The target is the bacterial ubiquinone/menaquinone biosynthesis C-methylase UbiE.

Target sequence: MSEPDTSTGHRLSNPIRGRLNAATLRAVDRYAHLLVGARKRVLFADLPDQVVEIGPGTGANLRYYRPGTRLVAIEPNVHMHGPLRAAARRHVIDLELRAGSAERIALPDACVDAVVSTLVLCTVPDPVAAVEEAWRVLRPGGRLLFLEHVRADGGYGRLQRLAARPWHWLFEGCDVRRDTERAIRDAGFTSVELQRYSMRSAFLPINPQIAGTAIR

Starting binder: DDDDFDEDFTLDDFIEVSILFFELMKLMIRKAADDDDDDDDEVEEILEYIDEYKEDQLMLYDVMRILNNN

Here is the predicted structure of the unmutated complex.
Amino acid sequence: MSEPDTSTGHRLSNPIRGRLNAATLRAVDRYAHLLVGARKRVLFADLPDQVVEIGPGTGANLRYYRPGTRLVAIEPNVHMHGPLRAAARRHVIDLELRAGSAERIALPDACVDAVVSTLVLCTVPDPVAAVEEAWRVLRPGGRLLFLEHVRADGGYGRLQRLAARPWHWLFEGCDVRRDTERAIRDAGFTSVELQRYSMRSAFLPINPQIAGTAIR
Amino acid sequence: DDDDFDEDFTLDDFIEVSILFFELMKLMIRKAADDDDDDDDEVEEILEYIDEYKEDQLMLYDVMRILNNN
């Protein structure tokens, strides 16, 4: 006779809507990897030993980093910290985790050669400030490497408009109508090289995307 | 240890998740449009687009499954 330990109260006290269990998080990570993993592998092929990542979440990108990479992670959502540390252990990443905001990165001017931002600029309060902080902490010649969803024009833009409110609610403030490409182009980088593409996923509002490199 | 990762989520699971999300997106669009009293013709055009996109994407996913199996 094995009775499950169900008499604690902590399961009943989880009122958080939209929270994902571990299996769901793995499914979402695998889904994204099937769709954009090859692109991320190319994007991250030549990273330096130290990388600053804005909003790594549960650590979906760590599989693309070399073992021994020193990662400074800017992740204000404390619910992501446990999974992120676990991912860092699995992928042998030297993690320095910070709960601060991307709009004010606690690093000196011109101190790193790479900043990574993927699928996060839609949810930061001020994406212009976040991109400007990425520029500030990069050394001259350093790179912002990005993969972000963007507002589309025309008919797809109408789809995004219709979905914007429920999406914003469901995904904790993700704004699918941001012009994130403009935020990057206007931040003072000496060059910006990017490709525009569709992720081709069932997550329709985030299918219009850009990926590329901005050099300080 | 990475072996367990691939055993837990298959291409069939990917396809099932996609089907659910296509239907969820249509539901979200219909509910939002009703709440905002949006133009019925515009909403119907978007819902038709989603159906066509779903059909194309599911066909693509089946090709990926076939190629994955060699």

All structures and binding effects here are computed with a model rather than measured.

Round 1 applies A32->V + Y53->N + Q57->V to the binder, which is expected to reduce affinity. Originally, A32 rests against target P166 and Y53 against target L204. The variant cannot be placed reliably, so contacts cannot identify the cause. The starting design stays.

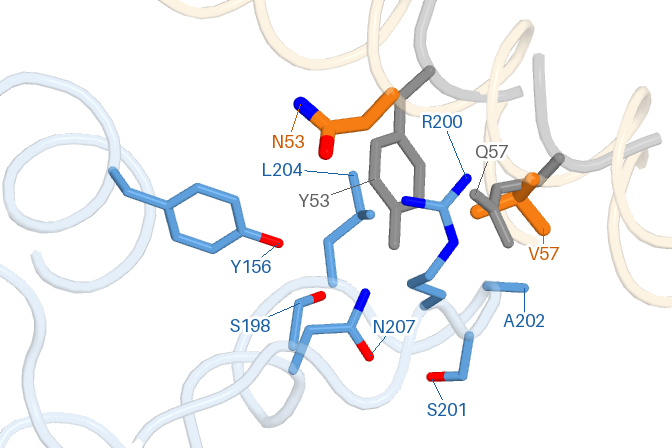
Y53->N + Q57->V near target Y156, R200 and L204, with old side chains gray, new ones orange and target residues blue. Throughout, dashed lines are the polar contacts of just the one model drawn; the text goes by what most predictions agree on, which may be fewer bonds.

Round 2 tries D6->Y + S18->A + I46->T, and the calculation favors it. Alanine gives up a hydrogen bond to target Y31, while threonine keeps isoleucine's packing against target L159 and L162. The binder shifts: its F14 reaches target V28 and F203, and its Y53 hydrogen-bonds to the backbone of target S201. Smaller side chains may allow a better seating. All three swaps carry forward.

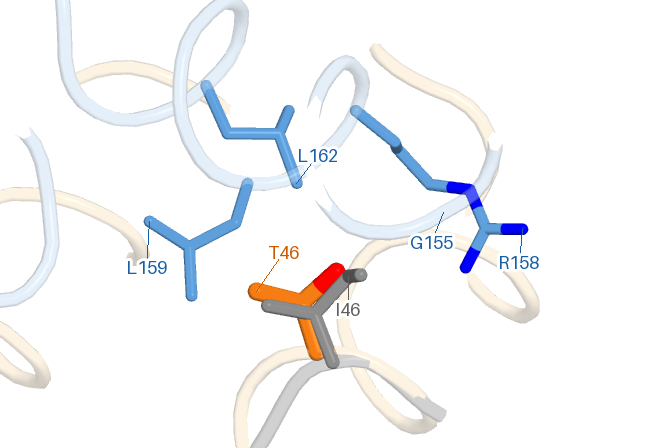
I46->T beside target R158, L159 and L162.

In round 3, T10->D + Y49->F is expected to enhance affinity. Without the hydroxyl, binder residue 49 still meets target Y156, L159 and L204 and adds G155, a largely nonpolar patch that plausibly suits phenylalanine. Binder D10 makes no lasting contact, but the pose moves again, so the credit cannot be divided. Both swaps are kept.

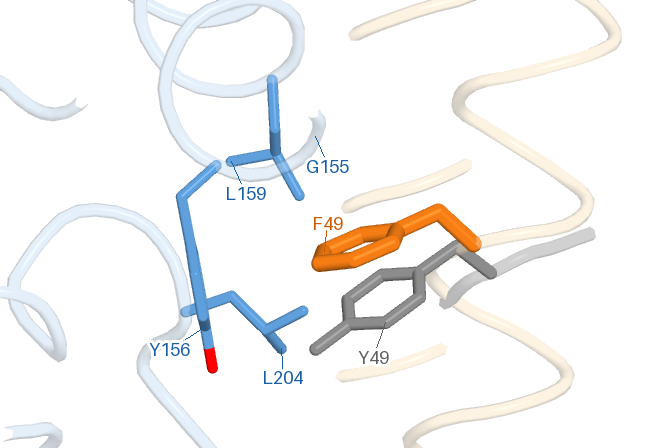
Y49->F among target G155, Y156, L159 and L204.

Round 4, F21->M + Y53->F, is disfavored by the calculation and dropped. Methionine loses the ring's contact with target F171. Phenylalanine at 53 packs as tyrosine does but cannot hydrogen-bond to target N207 or the S201 backbone. Either loss could matter.

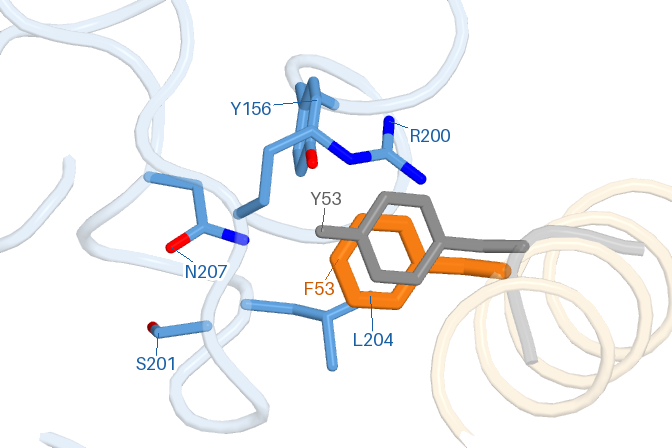
Y53->F near target R200, S201, L204 and N207.

With D1->Y + A18->F + M25->F, the round 5 variant is expected to be a weaker binder. The new F18 presses on target A202, and F25 adds target A163. However, binder F21 loses target F171, I29 loses target L162, and T46 loses a hydrogen bond to target R158. The rings may displace useful neighbors, and the swaps are discarded.

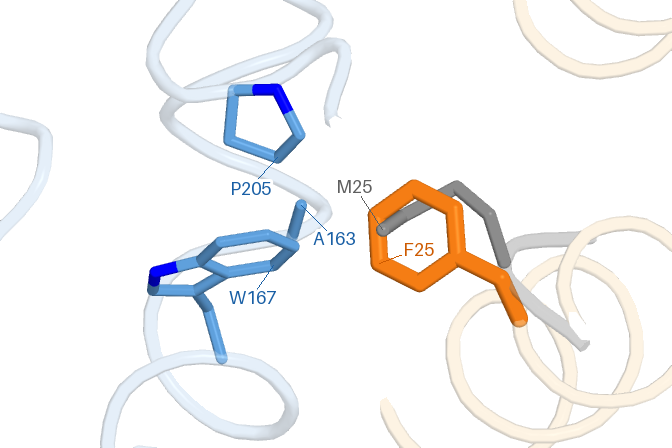
M25->F beside target A163, W167 and P205.

Round 6 introduces A18->R + E45->I, which is expected to reduce affinity. Arginine reaches target Y31 and A202, but binder F21 again loses target F171, hinting that bulk at 18 disturbs it. Isoleucine still touches target R158 but cannot complement its charge. Neither swap stays.

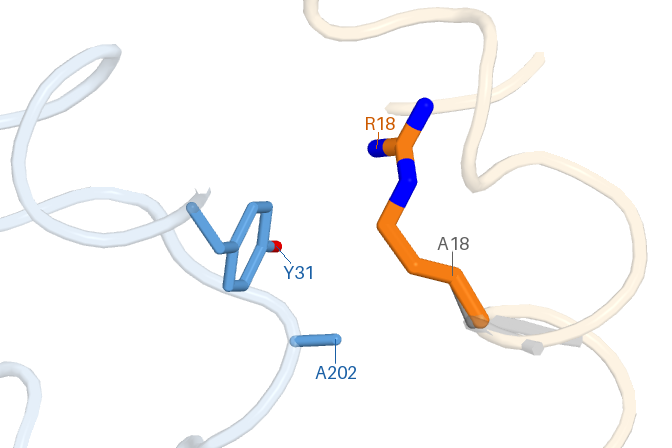
A18->R next to target Y31 and A202.

In round 7, F5->D + F9->E leaves predicted affinity about the same. Binder F5 lies against target R30, H33 and L34, and F9 against target L34, whereas neither acid holds a contact. Those ring contacts apparently contribute little. The round 3 variant remains the best design so far.

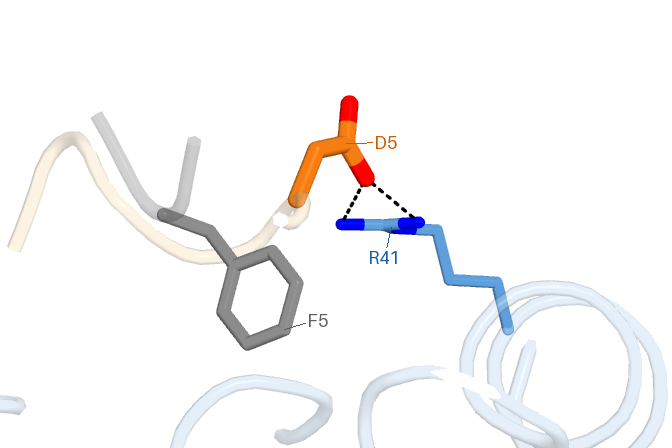
F5->D with target R41, the old binder overlaid on the new pose.

Round 8 tests Y53->N + Q57->V + L60->Q, which is favored by the calculation. Asparagine replaces tyrosine's hydrogen bonds with one to target Y156, valine settles on target A202, and glutamine lies along target R200. Binder D56 also gains a salt bridge to that arginine. All three swaps are adopted.

Two of them also appear in round 1. The opposite outcome could reflect A32->V there, L60->Q here or the intervening changes, so a losing combination does not rule out its members.

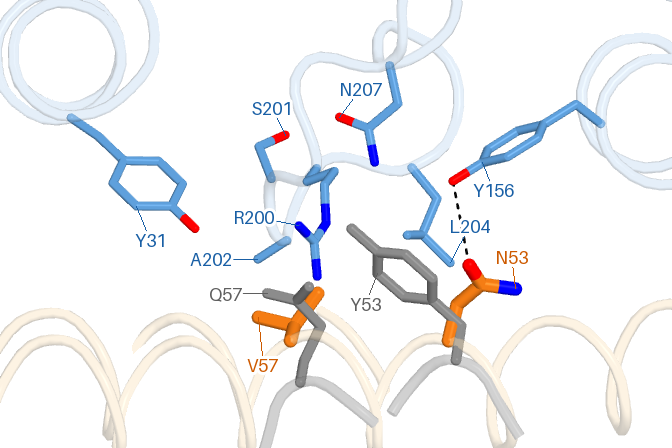
Y53->N + Q57->V near target Y156, R200, A202 and L204.

Round 9, I50->Q + Q60->L, is expected to reduce affinity sharply and is rejected. No dependable pose emerges. Beforehand, binder I50 sits against target L159 and L204, where burying a polar amide would probably be costly, though the reversal at 60 may contribute.

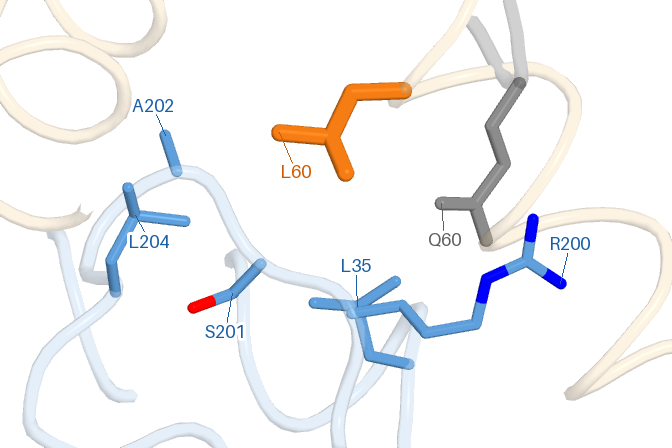
Q60->L near target L35 and R200, the variant overlaid on the earlier design's pose.

Round 10 brings T46->D + Q60->T, which the calculation strongly disfavors. Binder T46 hydrogen-bonds to target R158 while touching target L159 and L162. Aspartate might suit the arginine, but its charge probably fits poorly beside the leucines. The variant's placement is uncertain, and both swaps are dropped.

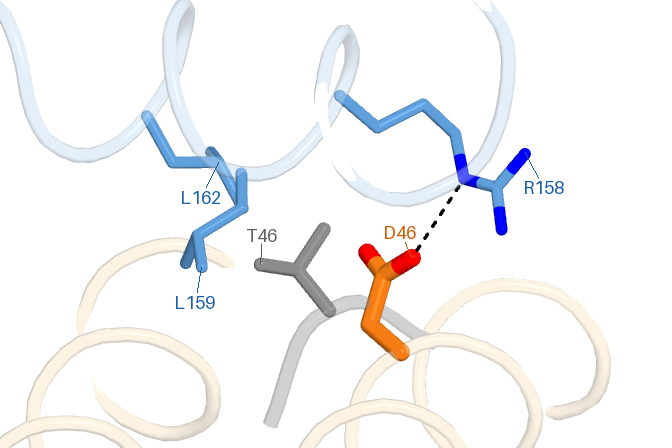
T46->D beside target R158, L159 and L162.

In round 11, F9->E + F14->Y + I19->K makes little difference to expected affinity. Binder Y14 keeps target Y31 and adds a hydrogen bond to the backbone of target A27. Position 9 lets go of target R30 and Y31, and 19 stays off the interface. The effects may be small or may cancel, and the round 8 design stands.

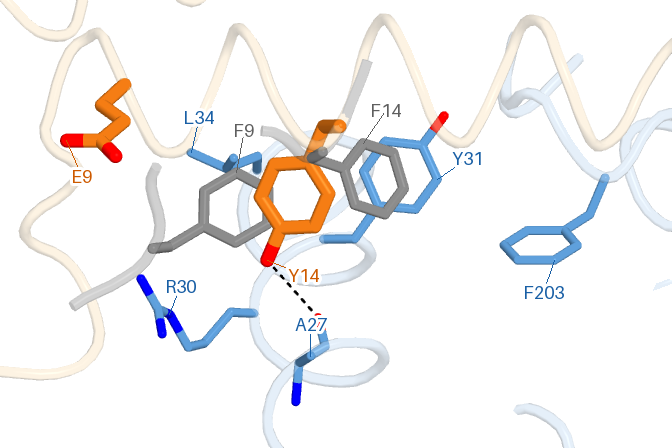
F14->Y + F9->E near target A27, R30 and Y31.

Round 12 pairs Y6->D + Q60->L, and the variant is expected to be a weaker binder. Position 6 only grazes the target either way, and leucine still meets target R200, so the contacts offer no clear explanation. Neither swap is kept. The milder loss than in round 9, which shares Q60->L, suggests that I50->Q does much of the damage there.

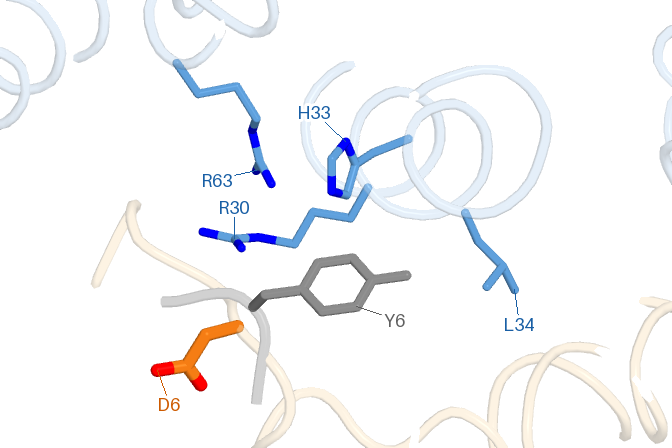
Y6->D with target R30, H33, L34 and R63.

For round 13, E42->R + N53->K is disfavored by the calculation. Arginine removes the salt bridge to target R161 and puts positive charge near target R158. Lysine keeps contact with target Y156 but loses the hydrogen bond. Lost polar pairing and repulsion are likely causes, and the variant is set aside.

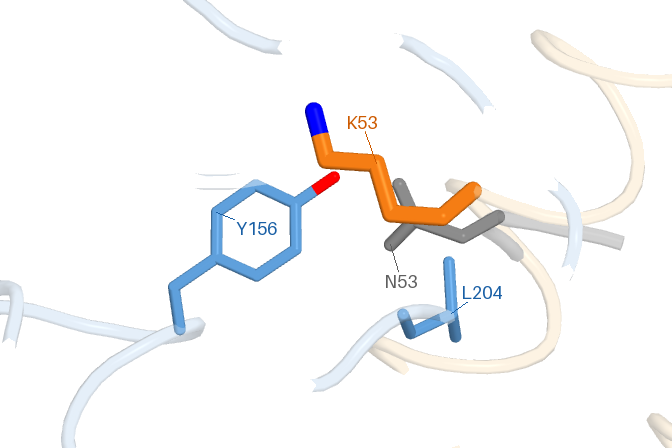
N53->K beside target Y156 and L204.

Round 14, M25->E + Y61->L, is expected to enhance affinity. Glutamate gives up target P205 but still packs against target L204 and now hydrogen-bonds to its backbone, showing how an acid can find a partner in nonpolar surroundings. Leucine reaches target Y31, whereas the tyrosine it replaces has no stable contact. Either gain could be responsible, and both swaps carry forward.

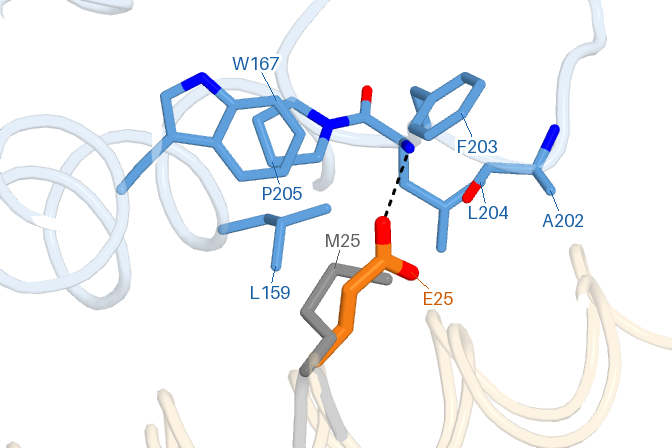
M25->E among target W167, F203, L204 and P205.

With T46->Y + M64->K, the round 15 variant is expected to be a much weaker binder. It has no trustworthy pose, leaving only the old contacts as clues. Tyrosine may overfill threonine's place by target R158, L159 and L162, while lysine brings charge where methionine meets target L34 and L35. Both are discarded.

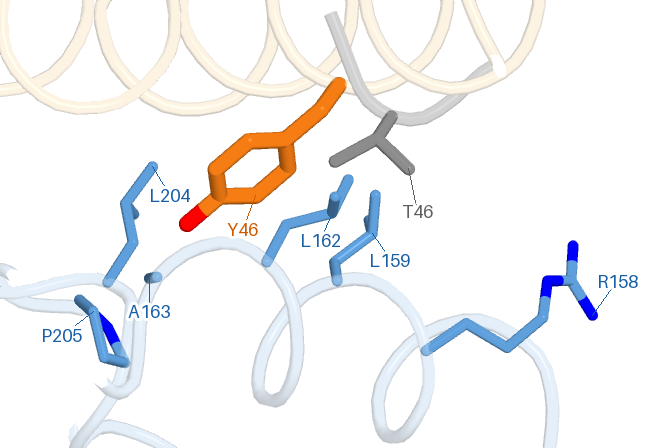
T46->Y near target R158, L159 and L162.

Round 16 tries F5->Y + F9->A, and predicted affinity is essentially unchanged. Both positions lose their packing on the target stretch from R30 to L34. As in round 7, the two phenylalanines seem dispensable. The round 14 variant remains the best design so far.

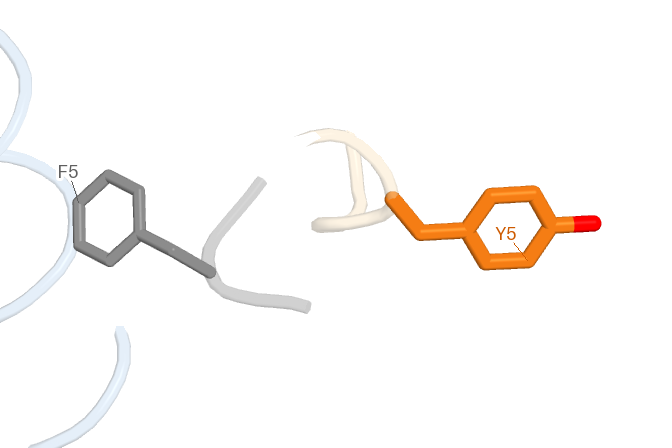
F5->Y, the old binder overlaid on the new pose, with no target residue close enough to draw.

In round 17, L11->F + D38->G is favored by the calculation. Phenylalanine packs against target L34, which leucine only brushes. Glycine replaces a loop aspartate that has no stable contact, and it just grazes target L162. Fuller packing or a more flexible loop could explain the gain, and both swaps are kept.

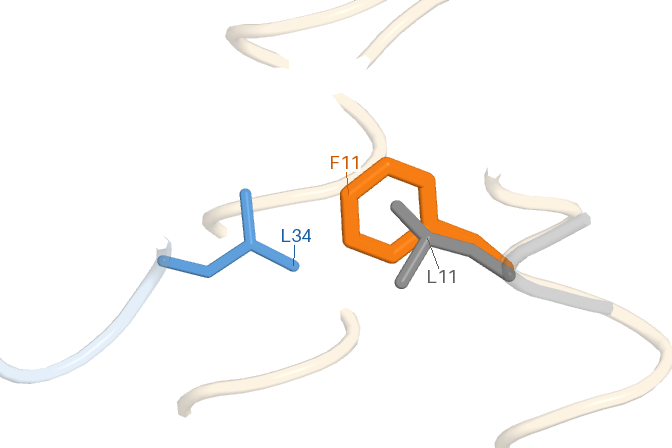
L11->F next to target L34.

The round 17 design is the best overall. It has a confidently predicted interface and is expected to be a far stronger binder than the start. It carries D6->Y + T10->D + L11->F + S18->A + M25->E + D38->G + I46->T + Y49->F + Y53->N + Q57->V + L60->Q + Y61->L.

Final binder: DDDDFYEDFDFDDFIEVAILFFELEKLMIRKAADDDDGDDDEVEETLEFIDENKEDVLMQLDVMRILNNN

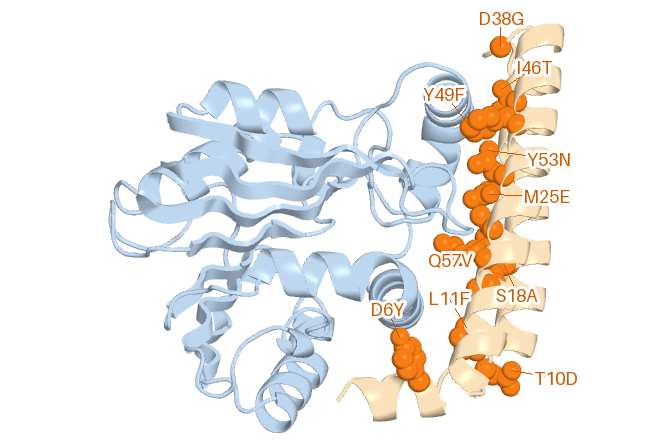
The whole final complex, with the target pale blue, the binder pale orange and side chains that differ from the start as orange spheres.

Against this target, the predictions favor a broad nonpolar face built from the binder's second and third helices. Binder F21, F22, M28 and I29 cover the target surface that includes L162, W167, F171, F203 and L204, while binder F49 and I50 meet target L159. Binder F11, F14, L61 and M64 extend the coverage to target Y31 and L34, and V57 rests on target A202.

They also favor polar side chains with specific partners. Binder E42, E45 and D56 pair with target R161, R158 and R200, respectively, and binder Q60 lies against that same R200. Binder E25 hydrogen-bonds to the target L204 backbone, and N53 to target Y156. At binder position 46, compact threonine offers both a hydrogen bond and nonpolar packing.

Because the swaps come in groups, lessons about single positions remain inferences. The calculations argue against bulk at binder position 18, an acid or large ring at 46, polarity at 50, and positive charge at 42, 53 or 64. They are largely indifferent to the rings at 5 and 9, so those contacts deserve low priority.